Biochemist: The target is D-ribose pyranase from Bacillus licheniformis, with this sequence: MKKHGILNSHIAKLLADLGHTDTIVIADAGLPVPPGVPKIDLALTLGTPGFREVTKLIADEMVVEKVTAAQEIESVNPGQAAFLKAEFSNQKIDYIPHEAFKKATSQAKAVIRTGEATPYANCILHAGVIF

The starting binder is a 122-residue nanobody: EVKLVESGGGLVQPGGSLRLSCAASGFTFRLAQMAWYRQTPGKQRDLVADITINGKPYYGDSVKGRFTISRDNTKNTVYLQMNSLKPEDTAVYYCTANGFIFGDGYKPWYSWGQGTQVTVSS

Modelled complex:
């Protein structure tokens, strides 16, 4: 049994396999997942697990060079926008229209679906390298 | 019609306490995230605290350890207990709600109350 870190074997494999500039999505319960993109569905019930707790766990285990979020988050869900700015204070956060955000998810290596029940609580994490 | 009505604001001395309440109607309360924001004149609205549908709180750094958010789904009410108040806490405090409209796919919604004034001065 692992002593530390993410126990979910699908997430652990995903993160270990990431190449530079690969993307993954951490999504609320309602975000559509494009055909052909793997879904890692963590949603147990509505609200569980939340966007913040899943994002913190992933951020602690992944080299992130850039974050993308829907621009609507800043006006409609400023609490989650504030969370993203605090969690990724050392990275650039690009804000794009939600319709463009949904199109961008088609390029992701996976969508990690949470039970999050608040609007626009989604992010695209762009993989970096330690070197 | 979504209604959010704040109460409990007022004038208090530094170090004092206040409890804000927000009575909600016009939506399914247990399915909404509830939050408190505050705004001082000429500044942006800042998150004070929010609370998920499952009762999990999140706090802004400036209030962590001093303020407590809670919700009562039987009374459709969210609360903010404010302890150890400082002059910097002086603001209009807004109750907010957001969530999804279920049965209609991915359709977000949000609403804001009219606000209640909190003044902390010696």
């Amino acid at each position: 049994m692992k002593k530390h870190g993410i126990l979910n074997s699908h997430i652990a494999k995903l993160l270990a396999d990431l190449g530079h500039t690969d993307t993954i999505v951490i999504a609320d319960a309602g975000l559509p997942v494009p055909p052909g993109v793997p879904k890692i569905d963590l949603a147990l019930t509505l609200g569980t697990p939340g966007f913040r707790e899943v994002t913190k766990l992933i951020a602690d285990e992944m080299v992130v060079e850039k974050v993308t979020a829907a621009q609507e988050i800043e006006s409609v869900n400023p609490g989650q926008a504030a969370f993203l700015k605090a969690e990724f204070s050392n990275q650039k956060i690009d804000y794009i229209p939600h319709e463009a955000f949904k199109k961008a998810t088609s390029q992701a290596k996976a969508v990690i679906r949470t039970g999050e029940a608040t609007p626009y609580a989604n992010c695209i994490l762009h993989a970096g390298v330690i070197f | 019609e979504v209604k959010l009505v704040e109460s409990g604001g007022g004038l208090v001395q530094p170090g004092g306490s206040l409890r804000l309440s927000c009575a909600a109607s016009g939506f399914t309360f247990r399915l909404a995230q509830m939050a408190w924001y505050r705004q001082t004149p000429g500044k942006q609205r800042d998150l004070v605290a929010d609370i998920t549908i499952n009762g999990k709180p999140y706090y802004g750094d400036s209030v962590k350890g001093r303020f407590t958010i809670s919700r009562d789904n039987t009374k459709n009410t969210v609360y903010l207990q404010m302890n150890s108040l400082k002059p910097e806490d002086t603001a209009v405090y807004y109750c907010t709600a957001n969530g999804f409209i279920f049965g209609d796919g991915y359709k977000p919604w949000y609403s804001w109350g009219q606000g209640t004034q909190v003044t902390v001065s010696s």

Where does it sit?

Structural biologist: Against target loops around Asp28, Leu46 and Pro119, and helical residues including Arg52, Val76 and Pro78. The binder's CDR2 meets the Leu46 to Glu53 stretch, CDR3 reaches all three loops, and CDR1 and the framework add contacts. Numbering is sequential along each chain, not an antibody scheme. All structures and outcomes here are computed predictions, with no binding measurements behind them. Each mutant is compared with the template, the best design so far.

Biochemist: Is Leu31→Met in the binder harmful or helpful to the complex?

Structural biologist: Neither; it is predicted to be roughly neutral. In CDR1, leucine only grazes the target's Leu46, while the longer methionine rests against it. That closer contact brings no clear advantage, so the starting design remains the template.

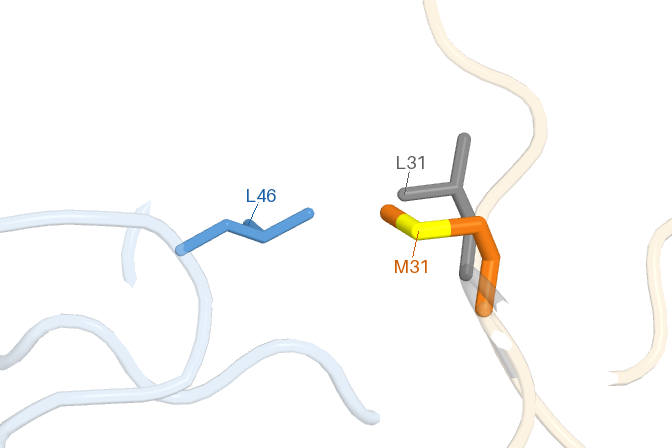
Leu31→Met beside target Leu46, with the old side chain gray, the new one orange and the target blue. Throughout, dashed lines are the polar contacts of just the one model drawn; the text goes by what most predictions agree on, which may be fewer bonds.

Biochemist: How does the Tyr106→Gly mutant fare?

Structural biologist: About equally, in the prediction. This CDR3 tyrosine lies against the target's Asp28, Gly30 and His98, and hydrogen-bonds to its Asp28 and the backbone of its Tyr120. Glycine keeps no steady contact, although binder Asn98 and Tyr110 pick up new ones. Perhaps tyrosine's interactions cost about as much as they return. The template stays.

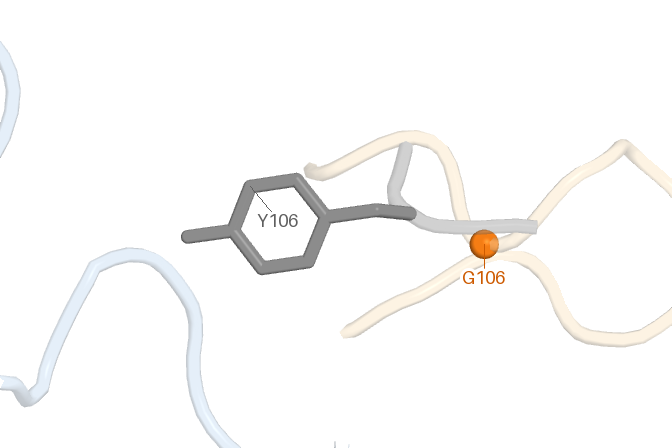
Tyr106→Gly, with the old binder laid onto the new pose and no target residue near enough to draw.

Biochemist: What do you predict for Pro108→His?

Structural biologist: Complex formation should be essentially unaffected. Both residues fit against the target's Pro119 and Tyr120 from CDR3, and histidine adds a hydrogen bond to the latter. Meanwhile, binder Tyr37 loses its bond to the backbone of target Gly79, so gains and losses may cancel. Proline stays.

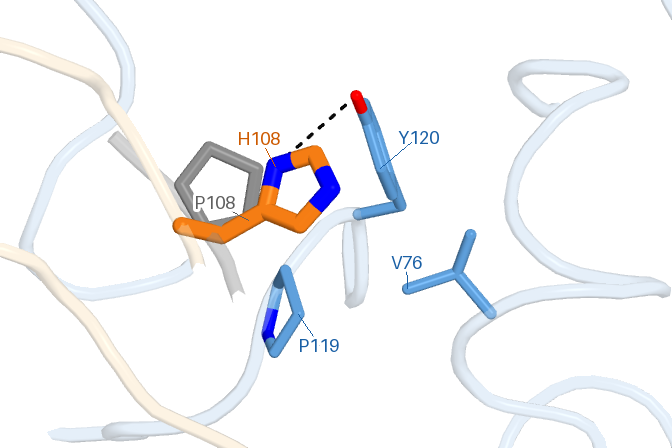
Pro108→His with target Val76, Pro119 and Tyr120.

Biochemist: Would Trp109→Tyr hurt how the binder sticks?

Structural biologist: No, no real effect is predicted. This CDR3 tryptophan only brushes target Pro119, and tyrosine has no lasting contact. A few neighbouring contacts shift, but the position appears peripheral. The substitution is not kept.

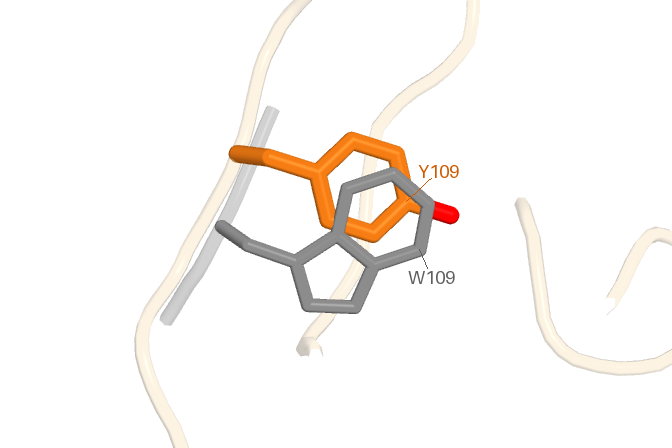
Trp109→Tyr, with no target residue near enough to draw.

Biochemist: Should I expect Asp50→Gln to boost binding?

Structural biologist: No, expect a large decline. Asp50 in CDR2 forms a salt bridge with target Arg52. Glutamine is longer and uncharged, and the mutant cannot be placed on the target with confidence. Losing the charge pair is a plausible cause, though there are no reliable new contacts to examine. Aspartate stays.

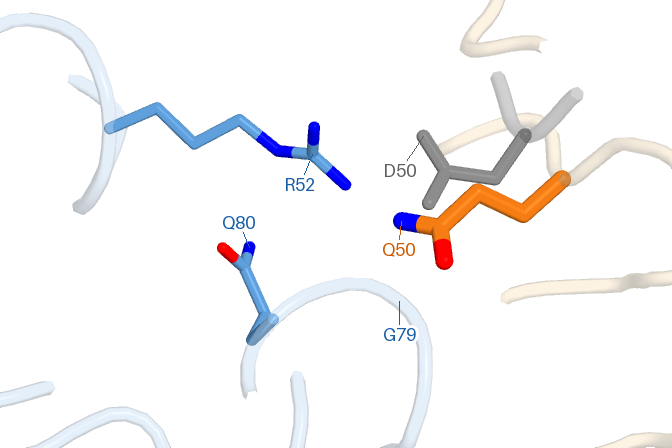
Asp50→Gln with target Arg52, Gly79 and Gln80.

Biochemist: Is Tyr110→Ser an upgrade over the template?

Structural biologist: No, it is modelled as a sideways move. Serine still touches target Val76, as the CDR3 tyrosine does, suggesting that this contact needs no ring. Elsewhere, binder Phe102 leaves target Leu46, while binder Leu47 meets target Ala82. The template is unchanged.

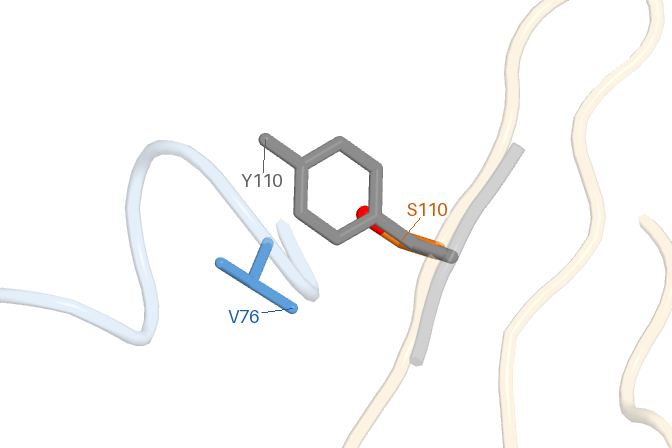
Tyr110→Ser beside target Val76.

Biochemist: Does Asn54→Leu help or harm the complex?

Structural biologist: Neither, by the prediction. This CDR2 asparagine hydrogen-bonds to the target's Gly47 backbone and Thr48. Leucine's side chain cannot form those bonds, but it settles against the same two residues, so nonpolar contact may compensate. Asparagine is retained.

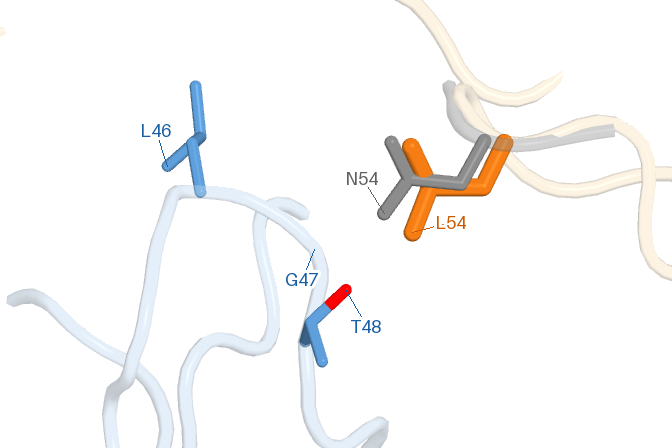
Asn54→Leu with target Leu46, Gly47 and Thr48.

Biochemist: How does Pro108→Tyr compare with the template?

Structural biologist: It is predicted to fare about equally. Tyrosine preserves proline's contacts with target Pro119 and Tyr120 and adds a hydrogen bond to the latter's backbone. As with histidine, an extra bond brings no evident benefit, and proline stays.

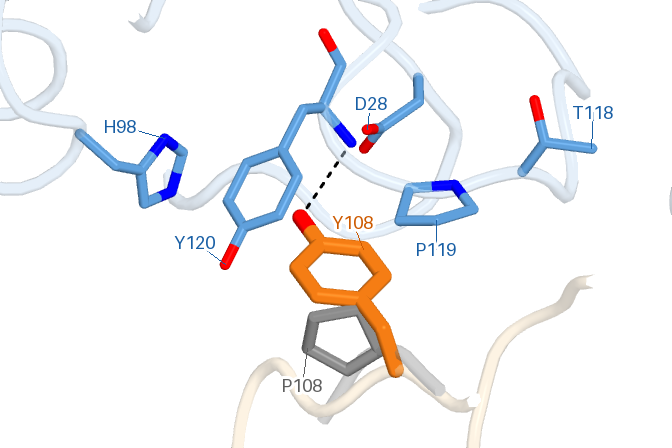
Pro108→Tyr with target Asp28, His98, Thr118, Pro119 and Tyr120.

Biochemist: What would Tyr110→Ala do to complex formation?

Structural biologist: It is predicted to leave it much the same. Even alanine maintains the contact with target Val76, in agreement with the serine mutant. CDR2 loses contacts with target Gly47, while binder Trp112 gains one with target Pro78. The template keeps tyrosine.

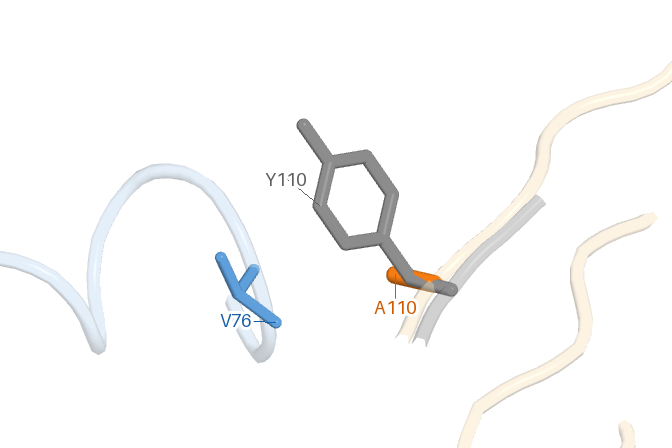
Tyr110→Ala beside target Val76.

Biochemist: Would Tyr106→Phe hurt binding?

Structural biologist: No, it is predicted to help, and by a large margin. Removing the hydroxyl gives up the hydrogen bonds to target Asp28 and Tyr120, and the ring now lies against the target's Ala29 and Gly30. Binder Asn98 also gains a bond to target Asn77, but that appears in several neutral mutants too.

My inference is that the hydroxyl is costly to strip of water, or holds the ring in a poorer position. That would fit the glycine result, where a useful ring and a troublesome hydroxyl disappear together. The Phe106 mutant becomes the template.

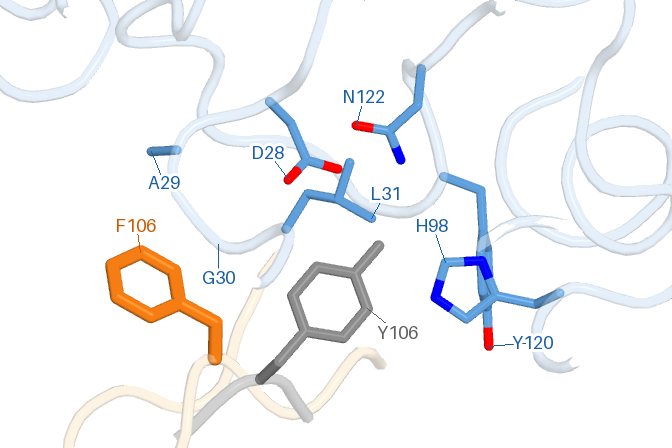
Tyr106→Phe with target residues including Asp28, Ala29, Gly30, His98 and Tyr120.

Biochemist: Should I expect a boost from Asn98→Val?

Structural biologist: Yes, a slight one is predicted. In the current template, this CDR3 asparagine hydrogen-bonds to the target's Val76 backbone and Asn77 and touches its Thr118 and Pro119. Valine keeps the last two contacts and trades the bonds for packing against target Val76. Binder Gln33 also loses a bond to target Asn77. A compact nonpolar side chain may suit the carbon-rich surroundings better. Val98 is carried forward.

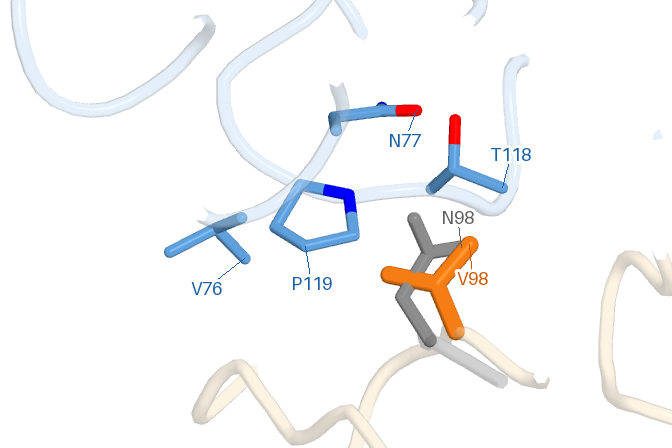
Asn98→Val with target Val76, Asn77, Thr118 and Pro119.

Biochemist: Is Gln33→Thr an upgrade?

Structural biologist: Yes, a slight upgrade in predicted binding. Both side chains reach from CDR1 to target Thr118, so the contacts do not explain the difference. Threonine is shorter and may give up less freedom on binding, but that is conjecture. Thr33 joins the template.

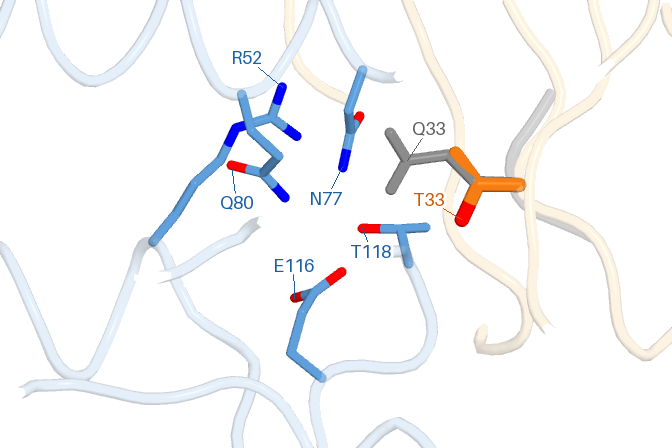
Gln33→Thr with target Arg52, Asn77, Gln80, Glu116 and Thr118.

Biochemist: Is Tyr58→Glu helpful or harmful?

Structural biologist: Harmful, according to the prediction. The CDR2 tyrosine leans on the target's Arg52 and Phe83. Glutamate keeps only the arginine contact and forms no salt bridge with it. In the binder's framework, Leu47 loses target Gly79, while Arg45 gains contacts with target Glu74 and Pro78. A broad ring probably suits this patch better than another negative charge, since binder Asp50 already pairs with target Arg52. Tyrosine stays.

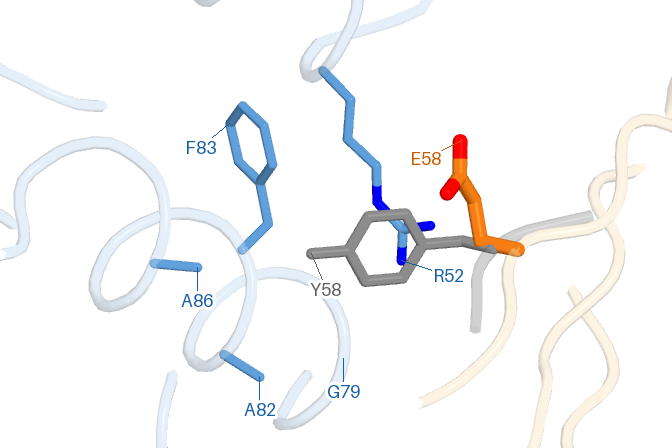
Tyr58→Glu with target Arg52, Gly79, Ala82, Phe83 and Ala86.

Biochemist: How does the Phe106→Trp mutant fare?

Structural biologist: It is predicted to fare slightly better. The larger ring system keeps the contacts with target Ala29 and Gly30 and extends to target Leu46. Binder Asn54 switches its backbone partner from target Gly47 to Leu46, and binder Tyr58 loses touch with target Phe83. The added reach may account for the gain, consistent with a preference for an aromatic surface without tyrosine's hydroxyl. Trp106 enters the template.

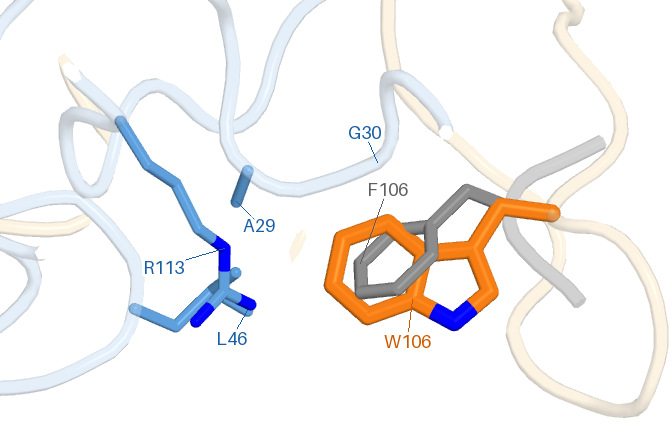
Phe106→Trp with target Ala29, Gly30, Leu46 and Arg113.

Biochemist: What is the prediction for Phe100→Met?

Structural biologist: Complex formation is predicted to be strongly disfavoured. This CDR3 phenylalanine spans the target's Ala117, Thr118 and Pro119, whereas methionine reaches only the last two. Binder Thr33 also loses target Thr118, and binder Trp106 loses target Leu46, though some framework and CDR2 contacts are gained. The flat, rigid ring may brace the surrounding interface in a way a flexible chain cannot. Phenylalanine stays.

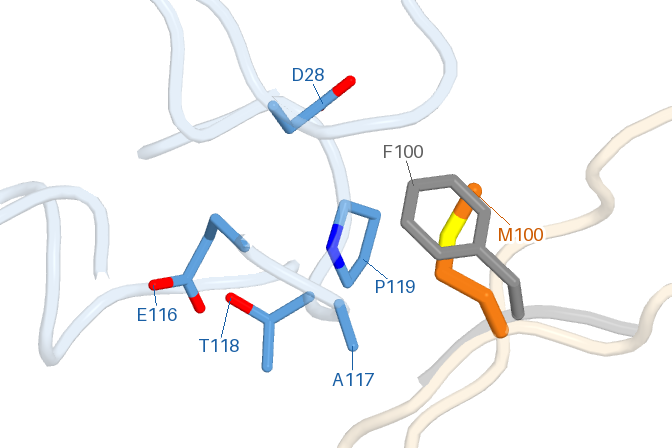
Phe100→Met with target Asp28, Glu116, Ala117, Thr118 and Pro119.

Biochemist: Which design ranks highest overall?

Structural biologist: The one carrying Gln33→Thr, Asn98→Val and Tyr106→Trp. It is predicted to be far better than the start, and its interface is modelled with confidence. Its sequence is: EVKLVESGGGLVQPGGSLRLSCAASGFTFRLATMAWYRQTPGKQRDLVADITINGKPYYGDSVKGRFTISRDNTKNTVYLQMNSLKPEDTAVYYCTAVGFIFGDGWKPWYSWGQGTQVTVSS

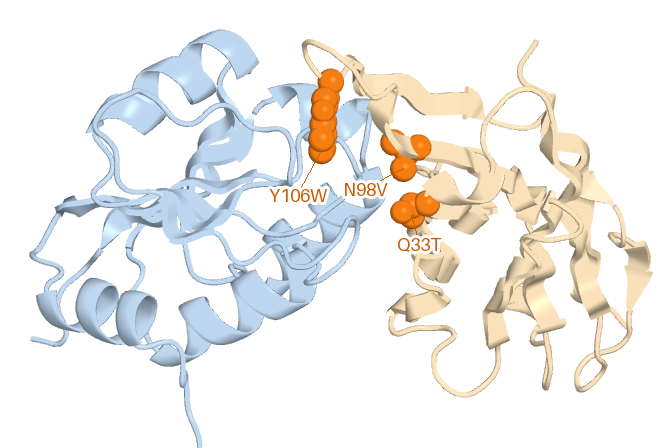
The whole final complex, with the target pale blue, the binder pale orange and side chains that differ from the start as orange spheres.

Biochemist: So what does this target want from a binder?

Structural biologist: The predictions favour two aromatic residues in CDR3: Phe100 across the target's Ala117 to Pro119, and phenylalanine or, slightly better, tryptophan at 106 against the target's Ala29 and Gly30. Around target Arg52, they favour a negative charge at binder position 50 and tyrosine at 58. Compact, branched side chains near target Thr118, the binder's Val98 and Thr33, add small gains.

Binder positions 31, 54, 108, 109 and 110 tolerate the substitutions tried, without clear benefit. The predictions argue against glutamine at binder position 50, glutamate at 58, methionine at 100 and a tyrosine hydroxyl at 106. They also discourage pursuing hydrogen bonds for their own sake: adding one at 108 changes little, while trading them for nonpolar contact at 98 and 106 is favoured.